# Reshaping a minibinder for TorD

Our target is the bacterial molecular chaperone TorD: MSTFTLNAENLQALSRLFTYPETWPVTDIQRLALTAGEVTGGAAADDFNLTTLQNNYVRLFINTLPEVPCPPYGSFYLEGTLMGPSTIRLKKMYREYGFETDEIPDHIAVELEFLALLSTLSSHDLVREDYDFLLGHLRQWVPDFFKQVERSDDTGFYKEVSRYAKQVLF

We start from this minibinder: SSAEQELIEELAELMVEVGGLSEKLARRTIEYLIRKAGPNAPKVLQEFYEIFARLKREQEARQ

Structure prediction before any mutation:
């Protein structure tokens, strides 16, 4: 019923799905299955476990020679690297709301998490401009990121996460 | 005022319960909303309270 709704619940699930999986994400995998994906938690593959999921994450998003296949940062797709004016605006907005992160501000998981916060507030005009800015910023760069994931993900898991994200965000 | 402080406490609790925020984040967000609203802060706090109270009722109705 609400699987593809642009709301805090789906955005929080997507944020966790694009975060390094310290533990097996049972609930989030169940939610992913509702998107009619092919690869889901308990998809009968005995070798698809936490270690495999962690290895896939690292291979796609963190470090693989000769280069990271799918850098999960907006500045890569928009500007080629480093903090630009929109990244600085994001950092300021996070500070104002008291939102803290150890990651770079334009990491997809961070933008999704903050968007989830703003989505709970966005029916109020006081917050709507900030919400519209963040959503627009995310929509500007993630299509290119999702294409790289779909090309690079041998296991299909992050391909399905990307398909779910497209349905929520677009 | 005492009434305003009670509203802040109730809003923070709703933001944690319904919005999934940590208590620290909820309180800092409320502080920001108060500053952003300026003289309208009491009205804005009430409006946000009603937003989260409605969300809570909607969540409970789905059970």
């Amino acid at each position: 019923m609400s699987t593809f709704t642009l709301n805090a619940e789906n955005l929080q699930a997507l944020s966790r799905l694009f975060t390094y999986p310290e533990t097996w994400p049972v609930t989030d995998i169940q939610r992913l299955a509702l998107t009619a994906g092919e690869v889901t938690g308990g998809a009968a593959a005995d070798d698809f476990n936490l270690t495999t999921l962690q290895n896939n994450y690292v291979r796609l998003f963190i470090n693989t020679l000769p280069e990271v296949p799918c850098p999960p940062y907006g500045s890569f797709y928009l500007e080629g690297t480093l903090m630009g004016p929109s990244t600085i605006r994001l950092k300021k907005m996070y500070r104002e709301y008291g939102f803290e992160t150890d990651e770079i501000p334009d990491h997809i998981a961070v933008e999704l998490e903050f968007l989830a916060l703003l989505s709970t507030l966005s029916s109020h005009d006081l917050v709507r401009e900030d919400y519209d800015f963040l959503l627009g910023h995310l929509r500007q760069w993630v299509p290119d990121f999702f294409k790289q994931v779909e090309r690079s993900d041998d296991t299909g898991f992050y391909k399905e996460v990307s398909r779910y994200a497209k349905q929520v965000l677009f | 005022s005492s009434a305003e402080q009670e509203l802040i406490e109730e809003l923070a609790e709703l933001m944690v319960e319904v919005g999934g925020l940590s208590e620290k984040l909820a309180r800092r967000t409320i502080e920001y909303l108060i500053r952003k609203a300026g003289p309208n802060a009491p009205k804005v706090l009430q409006e946000f309270y009603e937003i989260f109270a409605r969300l809570k009722r909607e969540q409970e109705a789905r059970q």

All the structures and binding effects here come from computer prediction, not laboratory measurement.

## Arg28 to Ala, Tyr32 to His

We begin in the binder's second helix. Arg28 rests against TorD's Gly98 and forms a salt bridge with its Glu100, while Tyr32 lies on the target's Glu96 and Tyr97.

Predicted binding by this mutant surpasses that of the starting sequence, so it becomes our working design. Ala28 only grazes TorD, but His32 keeps both of tyrosine's partners and adds a hydrogen bond to the Glu96 backbone. That bond may help, though we cannot divide the credit here.

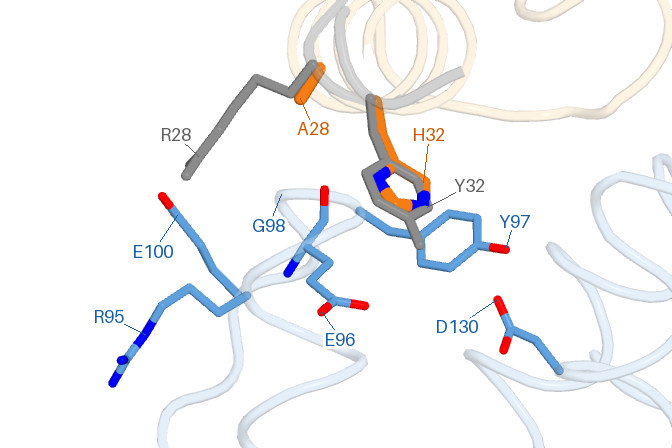
Arg28 to Ala and Tyr32 to His, with old side chains gray, new ones orange, and target residues including Glu96, Tyr97 and Glu100 blue. These views use one predicted model apiece and draw its polar contacts as dashes; the text counts only contacts that most of the models share.

## Gly19 to Lys, Ala28 to Met, Ala37 to Asn

Gly19, in the binder's first helix, makes a backbone hydrogen bond to TorD's Gln12. Ala28 brushes the target's Tyr97 and Gly98, and Ala37 its Leu126.

Per the model, binding moves sharply downward from the working design. The mutant cannot be placed reliably on TorD. All three side chains grow, so crowding is one possible cause.

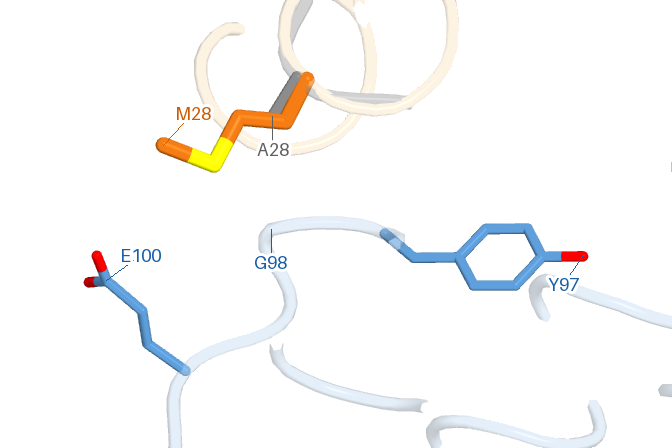
Ala28 to Met, overlaid on the working design's pose, near TorD's Tyr97, Gly98 and Glu100.

## Ala28 to Tyr, Phe48 to Met

While Ala28 hardly reaches the target, Phe48, in the binder's third helix, nestles against TorD's Leu121, His124 and Val127.

If we make both replacements, binding is predicted to be far poorer. Tyr28 settles on the target's Tyr97 and Gly98, but Met48 retains only His124. Some contacts form elsewhere, yet hydrogen bonds to TorD's Gln12, Glu96 and Tyr97 disappear. Perhaps flexible methionine cannot cover the patch that a broad ring spans.

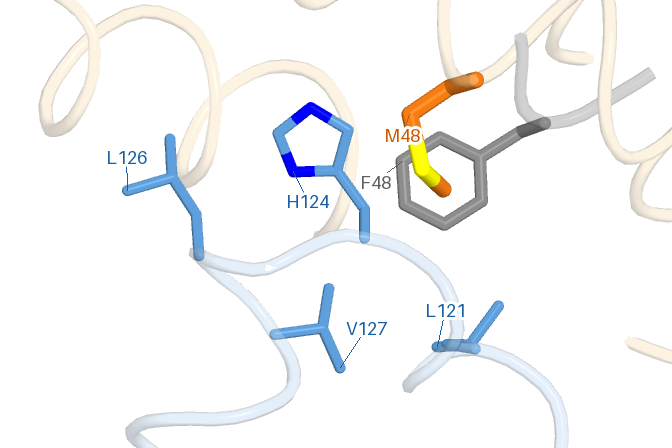
Phe48 to Met beside TorD's Leu121, His124 and Val127.

## Lys36 to Phe, Phe52 to Gln

The binder's Lys36 lies against TorD's Leu126, hydrogen-bonds to its backbone and forms a salt bridge with Asp130. Phe52 covers the target's Thr120 and Leu121.

Bearing these replacements, the binder is expected to bind far less strongly, and no dependable complex emerges. Phenylalanine cannot make lysine's polar contacts, and glutamine is a poor match for leucine, so either could be responsible.

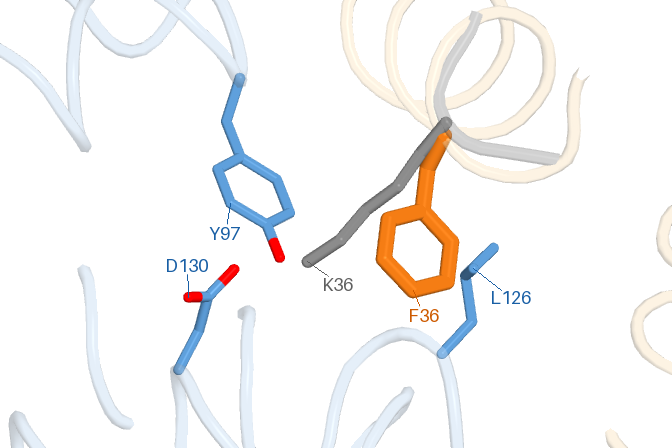
Lys36 to Phe, overlaid on the working design's pose, near TorD's Leu126 and Asp130.

## Leu25 to Phe, Leu55 to Gly

Leu25, in the binder's second helix, leans on TorD's Phe99. Leu55, in the third, just reaches the target's Thr120.

Computed binding by this mutant trails far behind the working design's. Phe25 trades Phe99 for TorD's Tyr97, Leu117 and Leu121, and the binder's Val44 picks up Leu126, but hydrogen bonds to the target's Gln12 and Glu96 are lost. The larger ring may shift the binder, and glycine may loosen its helix.

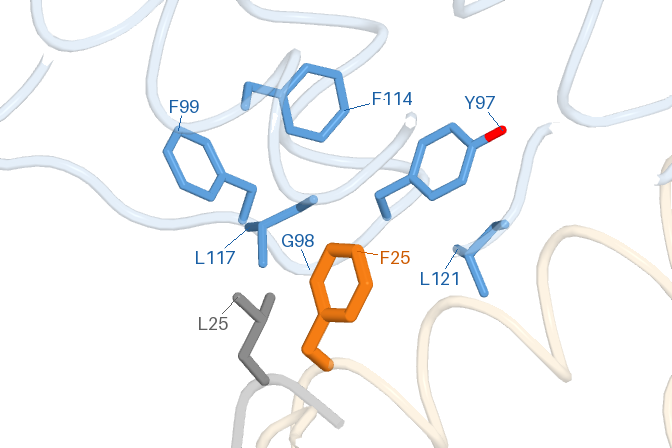
Leu25 to Phe among TorD's Tyr97, Phe99, Leu117 and Leu121.

## Ser2 to Glu, Ala28 to Arg

Ser2, near the binder's amino terminus, has no lasting contact with TorD. Ala28 still skims the target's Tyr97 and Gly98.

Per the model, binding moves downward, so we keep the working design. Notice that Arg28 regains both its contact with TorD's Gly98 and its salt bridge to Glu100. The contacts do not explain the decline, and Glu2 may contribute, but an extra salt bridge evidently guarantees nothing.

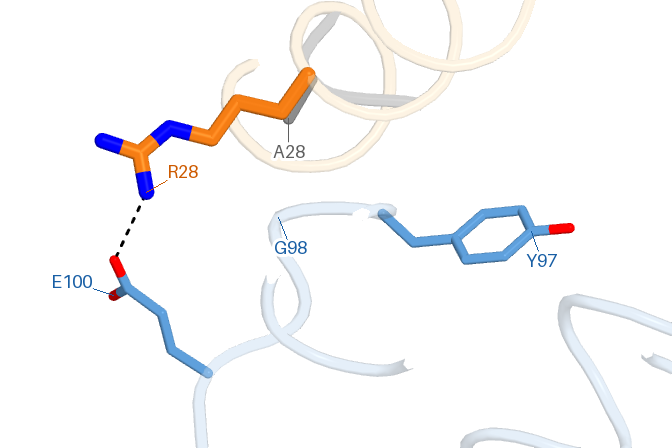
Ala28 to Arg beside TorD's Tyr97, Gly98 and Glu100.

## Phe48 to Leu, Phe52 to Tyr

These binder rings sit a helical turn apart and share TorD's Leu121. Phe48 also meets the target's His124 and Val127, and Phe52 its Thr120.

If both are replaced, modelled binding is much poorer, with no trustworthy arrangement of the complex. The replacements look conservative, but leucine offers less surface, and tyrosine's hydroxyl may be costly to bury.

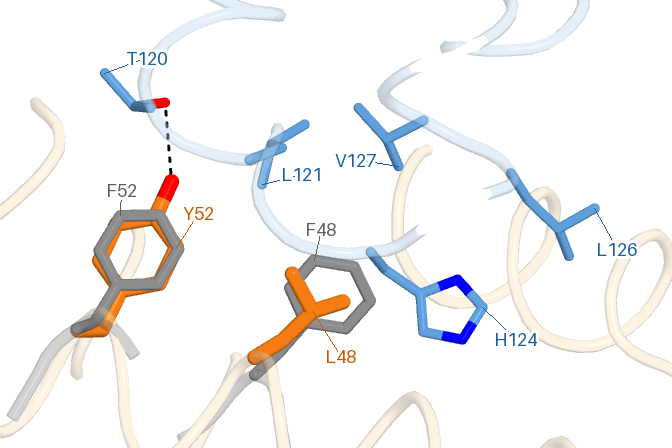
Phe48 to Leu and Phe52 to Tyr near TorD's Thr120, Leu121, His124 and Val127.

## Lys36 to Leu, Glu47 to Lys

Now take two of the binder's charges. Lys36 engages TorD's Leu126 and Asp130, while Glu47, in the third helix, touches and hydrogen-bonds to the target's His124.

Carrying this pair, the binder is predicted to hold TorD far less strongly, and its position becomes uncertain. Lost polar partnerships are a plausible reason: leucine cannot form a salt bridge, and lysine cannot accept a hydrogen bond as glutamate does.

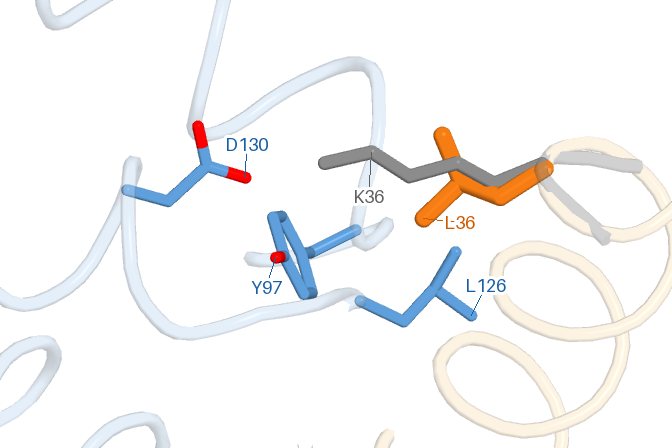
Lys36 to Leu, overlaid on the working design's pose, near TorD's Leu126 and Asp130.

## Thr29 to Trp, Glu47 to Leu

Thr29, in the binder's second helix, hydrogen-bonds to the backbone of TorD's Tyr97. Glu47 pairs with the target's His124.

Predicted binding by this mutant falls far short of the working design's, leaving no reliable contacts to inspect. Tryptophan may be too bulky for threonine's space, and leucine has no polar group to offer His124.

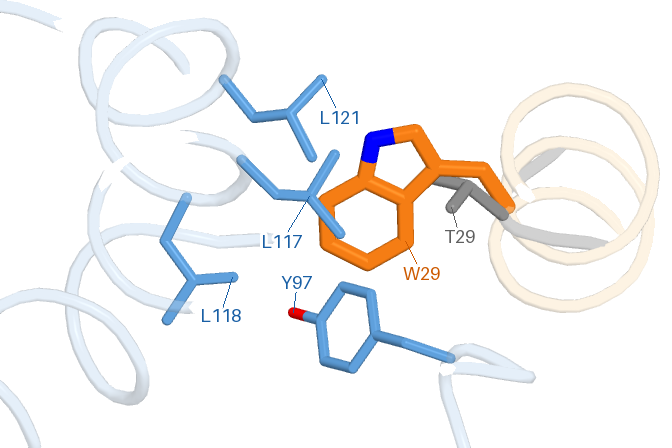
Thr29 to Trp, overlaid on the working design's pose, near TorD's Tyr97, Leu117 and Leu121.

## Lys36 to Tyr, Ile51 to Leu

Lys36 links the binder to TorD's Leu126 and Asp130. Ile51, in the third helix, presses on the target's His124.

According to the model, binding drops steeply, and the docking is unresolved. Tyrosine can donate a hydrogen bond but, like phenylalanine and leucine before it, lacks the positive charge. That may be the common problem, although the altered branching at binder position 51 could also matter.

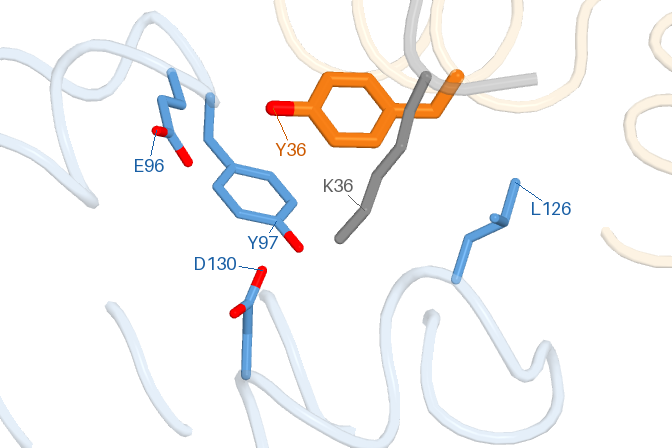
Lys36 to Tyr near TorD's Tyr97, Leu126 and Asp130.

## Gly19 to Ala, Thr29 to Ile

Both binder residues make hydrogen bonds: Gly19 through its backbone to TorD's Gln12, and Thr29 to the backbone of the target's Tyr97.

If we make these replacements, binding is expected to be better, and this mutant becomes the working design. Both of those bonds go, and Ala19 merely brushes Gln12, but Ile29 fits against TorD's Tyr97 and Leu117. Hydrophobic contact may compensate, or alanine may steady the first helix better than glycine does.

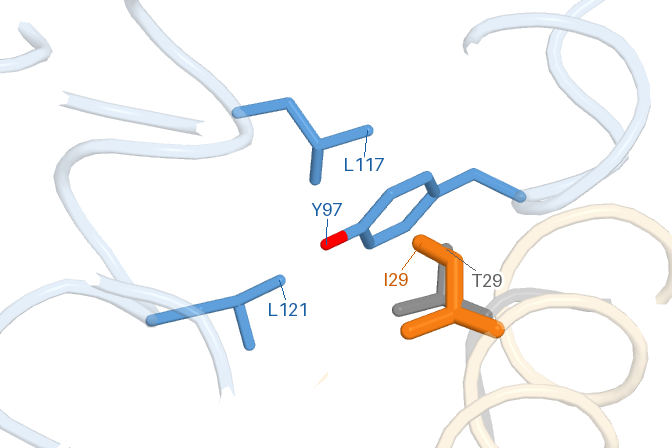
Thr29 to Ile among TorD's Tyr97, Leu117 and Leu121.

## Ala28 to Leu, Ile29 to Tyr, His32 to Leu

All three binder residues face TorD's Tyr97. Ala28 also grazes the target's Gly98, Ile29 meets its Leu117, and His32 hydrogen-bonds to its Glu96 backbone.

Bearing this trio, the binder binds far less strongly in the prediction and has no well-defined placement. Tyr29 may crowd the interface, as we suspect of tryptophan there, and Leu32 cannot reproduce histidine's hydrogen bond.

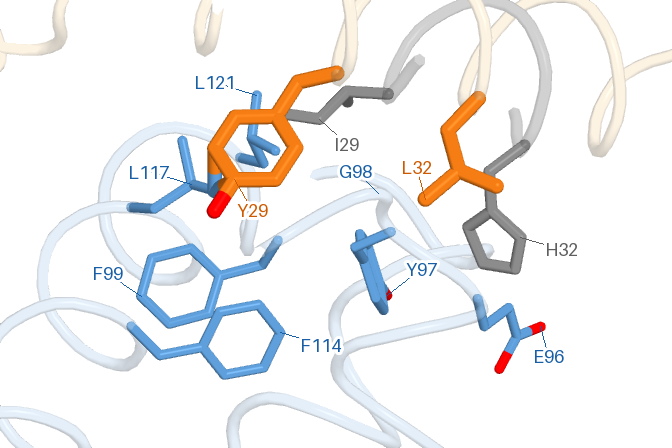
Ile29 to Tyr and His32 to Leu near TorD's Glu96, Tyr97, Leu117 and Leu121.

## Leu21 to Val, Ile29 to Thr, Leu55 to Gln

Leu21, in the loop after the binder's first helix, touches TorD's Leu117. Ile29 lies against the target's Tyr97 and Leu117, and Leu55 scarcely meets its Thr120.

Modelled binding by this mutant surpasses that of the working design, so we carry all three forward. Val21 eases away from Leu117, Thr29 hydrogen-bonds to Tyr97 again, and Gln55 rests on Thr120 and bonds to its backbone. Meanwhile the binder's Ala19 gains a backbone hydrogen bond to TorD's Gln12, and Leu25 reaches Leu117. The added bonds plausibly help, but no single replacement can claim the gain.

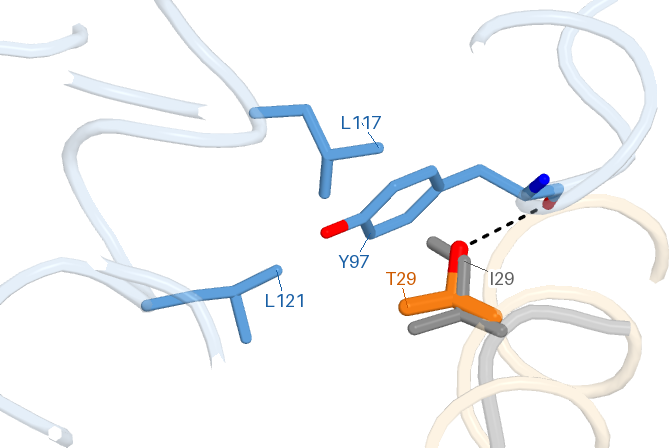
Ile29 to Thr among TorD's Tyr97, Leu117 and Leu121.

## Leu33 to Asn, Ala37 to Leu

These residues in the binder's second helix touch TorD only lightly: Leu33 at Leu121, Leu126 and Val127, and Ala37 at Leu126.

Per the model, binding moves far below the working design's, with no credible docked structure. Asparagine may suit neither the helix nor its greasy surroundings, and Leu37 may lack room.

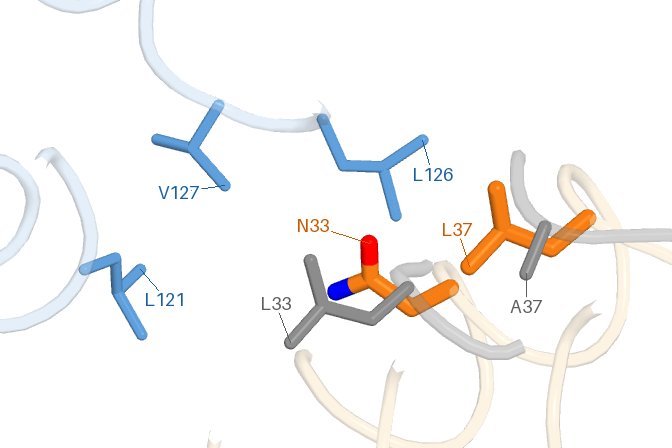
Leu33 to Asn and Ala37 to Leu, overlaid on the working design's pose, near TorD's Leu121, Leu126 and Val127.

## Thr29 to Ala, Ile51 to Val, Phe52 to Tyr

The binder's Thr29 bonds to TorD's Tyr97, Ile51 touches the target's His124, and Phe52 covers its Thr120 and Leu121.

If all three change, predicted binding is far poorer, and the geometry is too uncertain to read. Alanine and valine may leave gaps. Both mutants containing Tyr52 fare badly, which casts suspicion on its hydroxyl without isolating it.

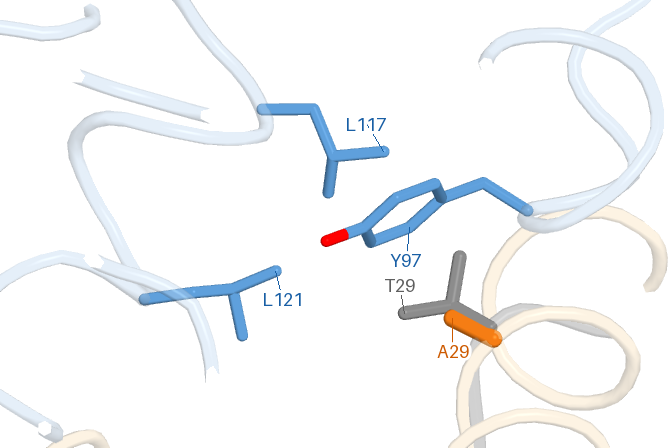
Thr29 to Ala, overlaid on the working design's pose, near TorD's Tyr97, Leu117 and Leu121.

## Arg35 to Lys, Lys36 to Trp, Arg62 to Phe

The binder's Arg35 hydrogen-bonds to TorD's Glu96 backbone, Lys36 holds the target's Leu126 and Asp130, and Arg62, late in the third helix, touches its Met1.

With these replacements, the binder is computed to bind much less strongly and cannot be positioned with confidence. Losing the charge at position 36 is again a reasonable suspect, though that residue never changes alone.

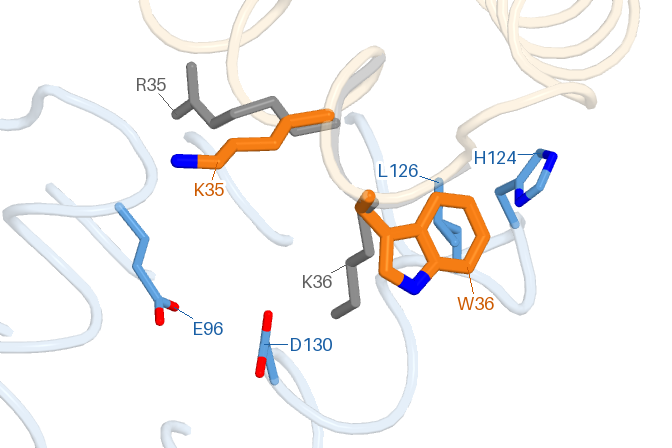
Arg35 to Lys and Lys36 to Trp, overlaid on the working design's pose, near TorD's Glu96, Leu126 and Asp130.

## What TorD wants from a binder

Our best design combines Gly19 to Ala, Leu21 to Val, Arg28 to Ala, Tyr32 to His and Leu55 to Gln. It is predicted to bind far better than the start, with a confidently modelled interface.

Here is its sequence: SSAEQELIEELAELMVEVAGVSEKLARATIEHLIRKAGPNAPKVLQEFYEIFARQKREQEARQ

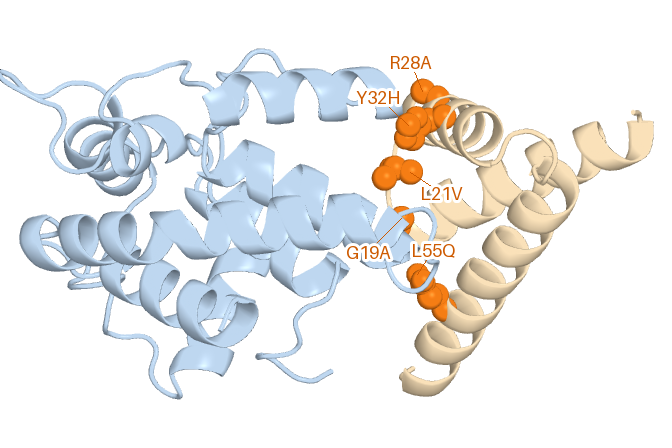
The whole final complex, with TorD pale blue, the binder pale orange and side chains that differ from the start as orange spheres.

Because the replacements come in groups, our lessons are inferences. On the binder's second helix, the predictions favor leucine at 25 against TorD's Phe99 and Leu117, a small residue at 28, and hydrogen-bonding side chains at 29, 32 and 35 facing the target's backbone at Glu96 and Tyr97. Isoleucine is also accommodated at 29. Lysines at 24 and 36 supply positive partners for TorD's Glu100 and Asp130.

On the third helix, they favor phenylalanines at 48 and 52 over TorD's Leu121, with the binder's Val44, Glu47 and Ile51 surrounding the target's His124. Glutamine at 55 reaches TorD's Thr120, and alanine at 19, on the first helix, offers its backbone to the target's Gln12.

The predictions disfavor combinations that put large rings at binder positions 25 or 29, remove the charge at 36, alter either phenylalanine or Glu47, enlarge Ala28 or Ala37, or bring poor helix formers into positions 33 or 55.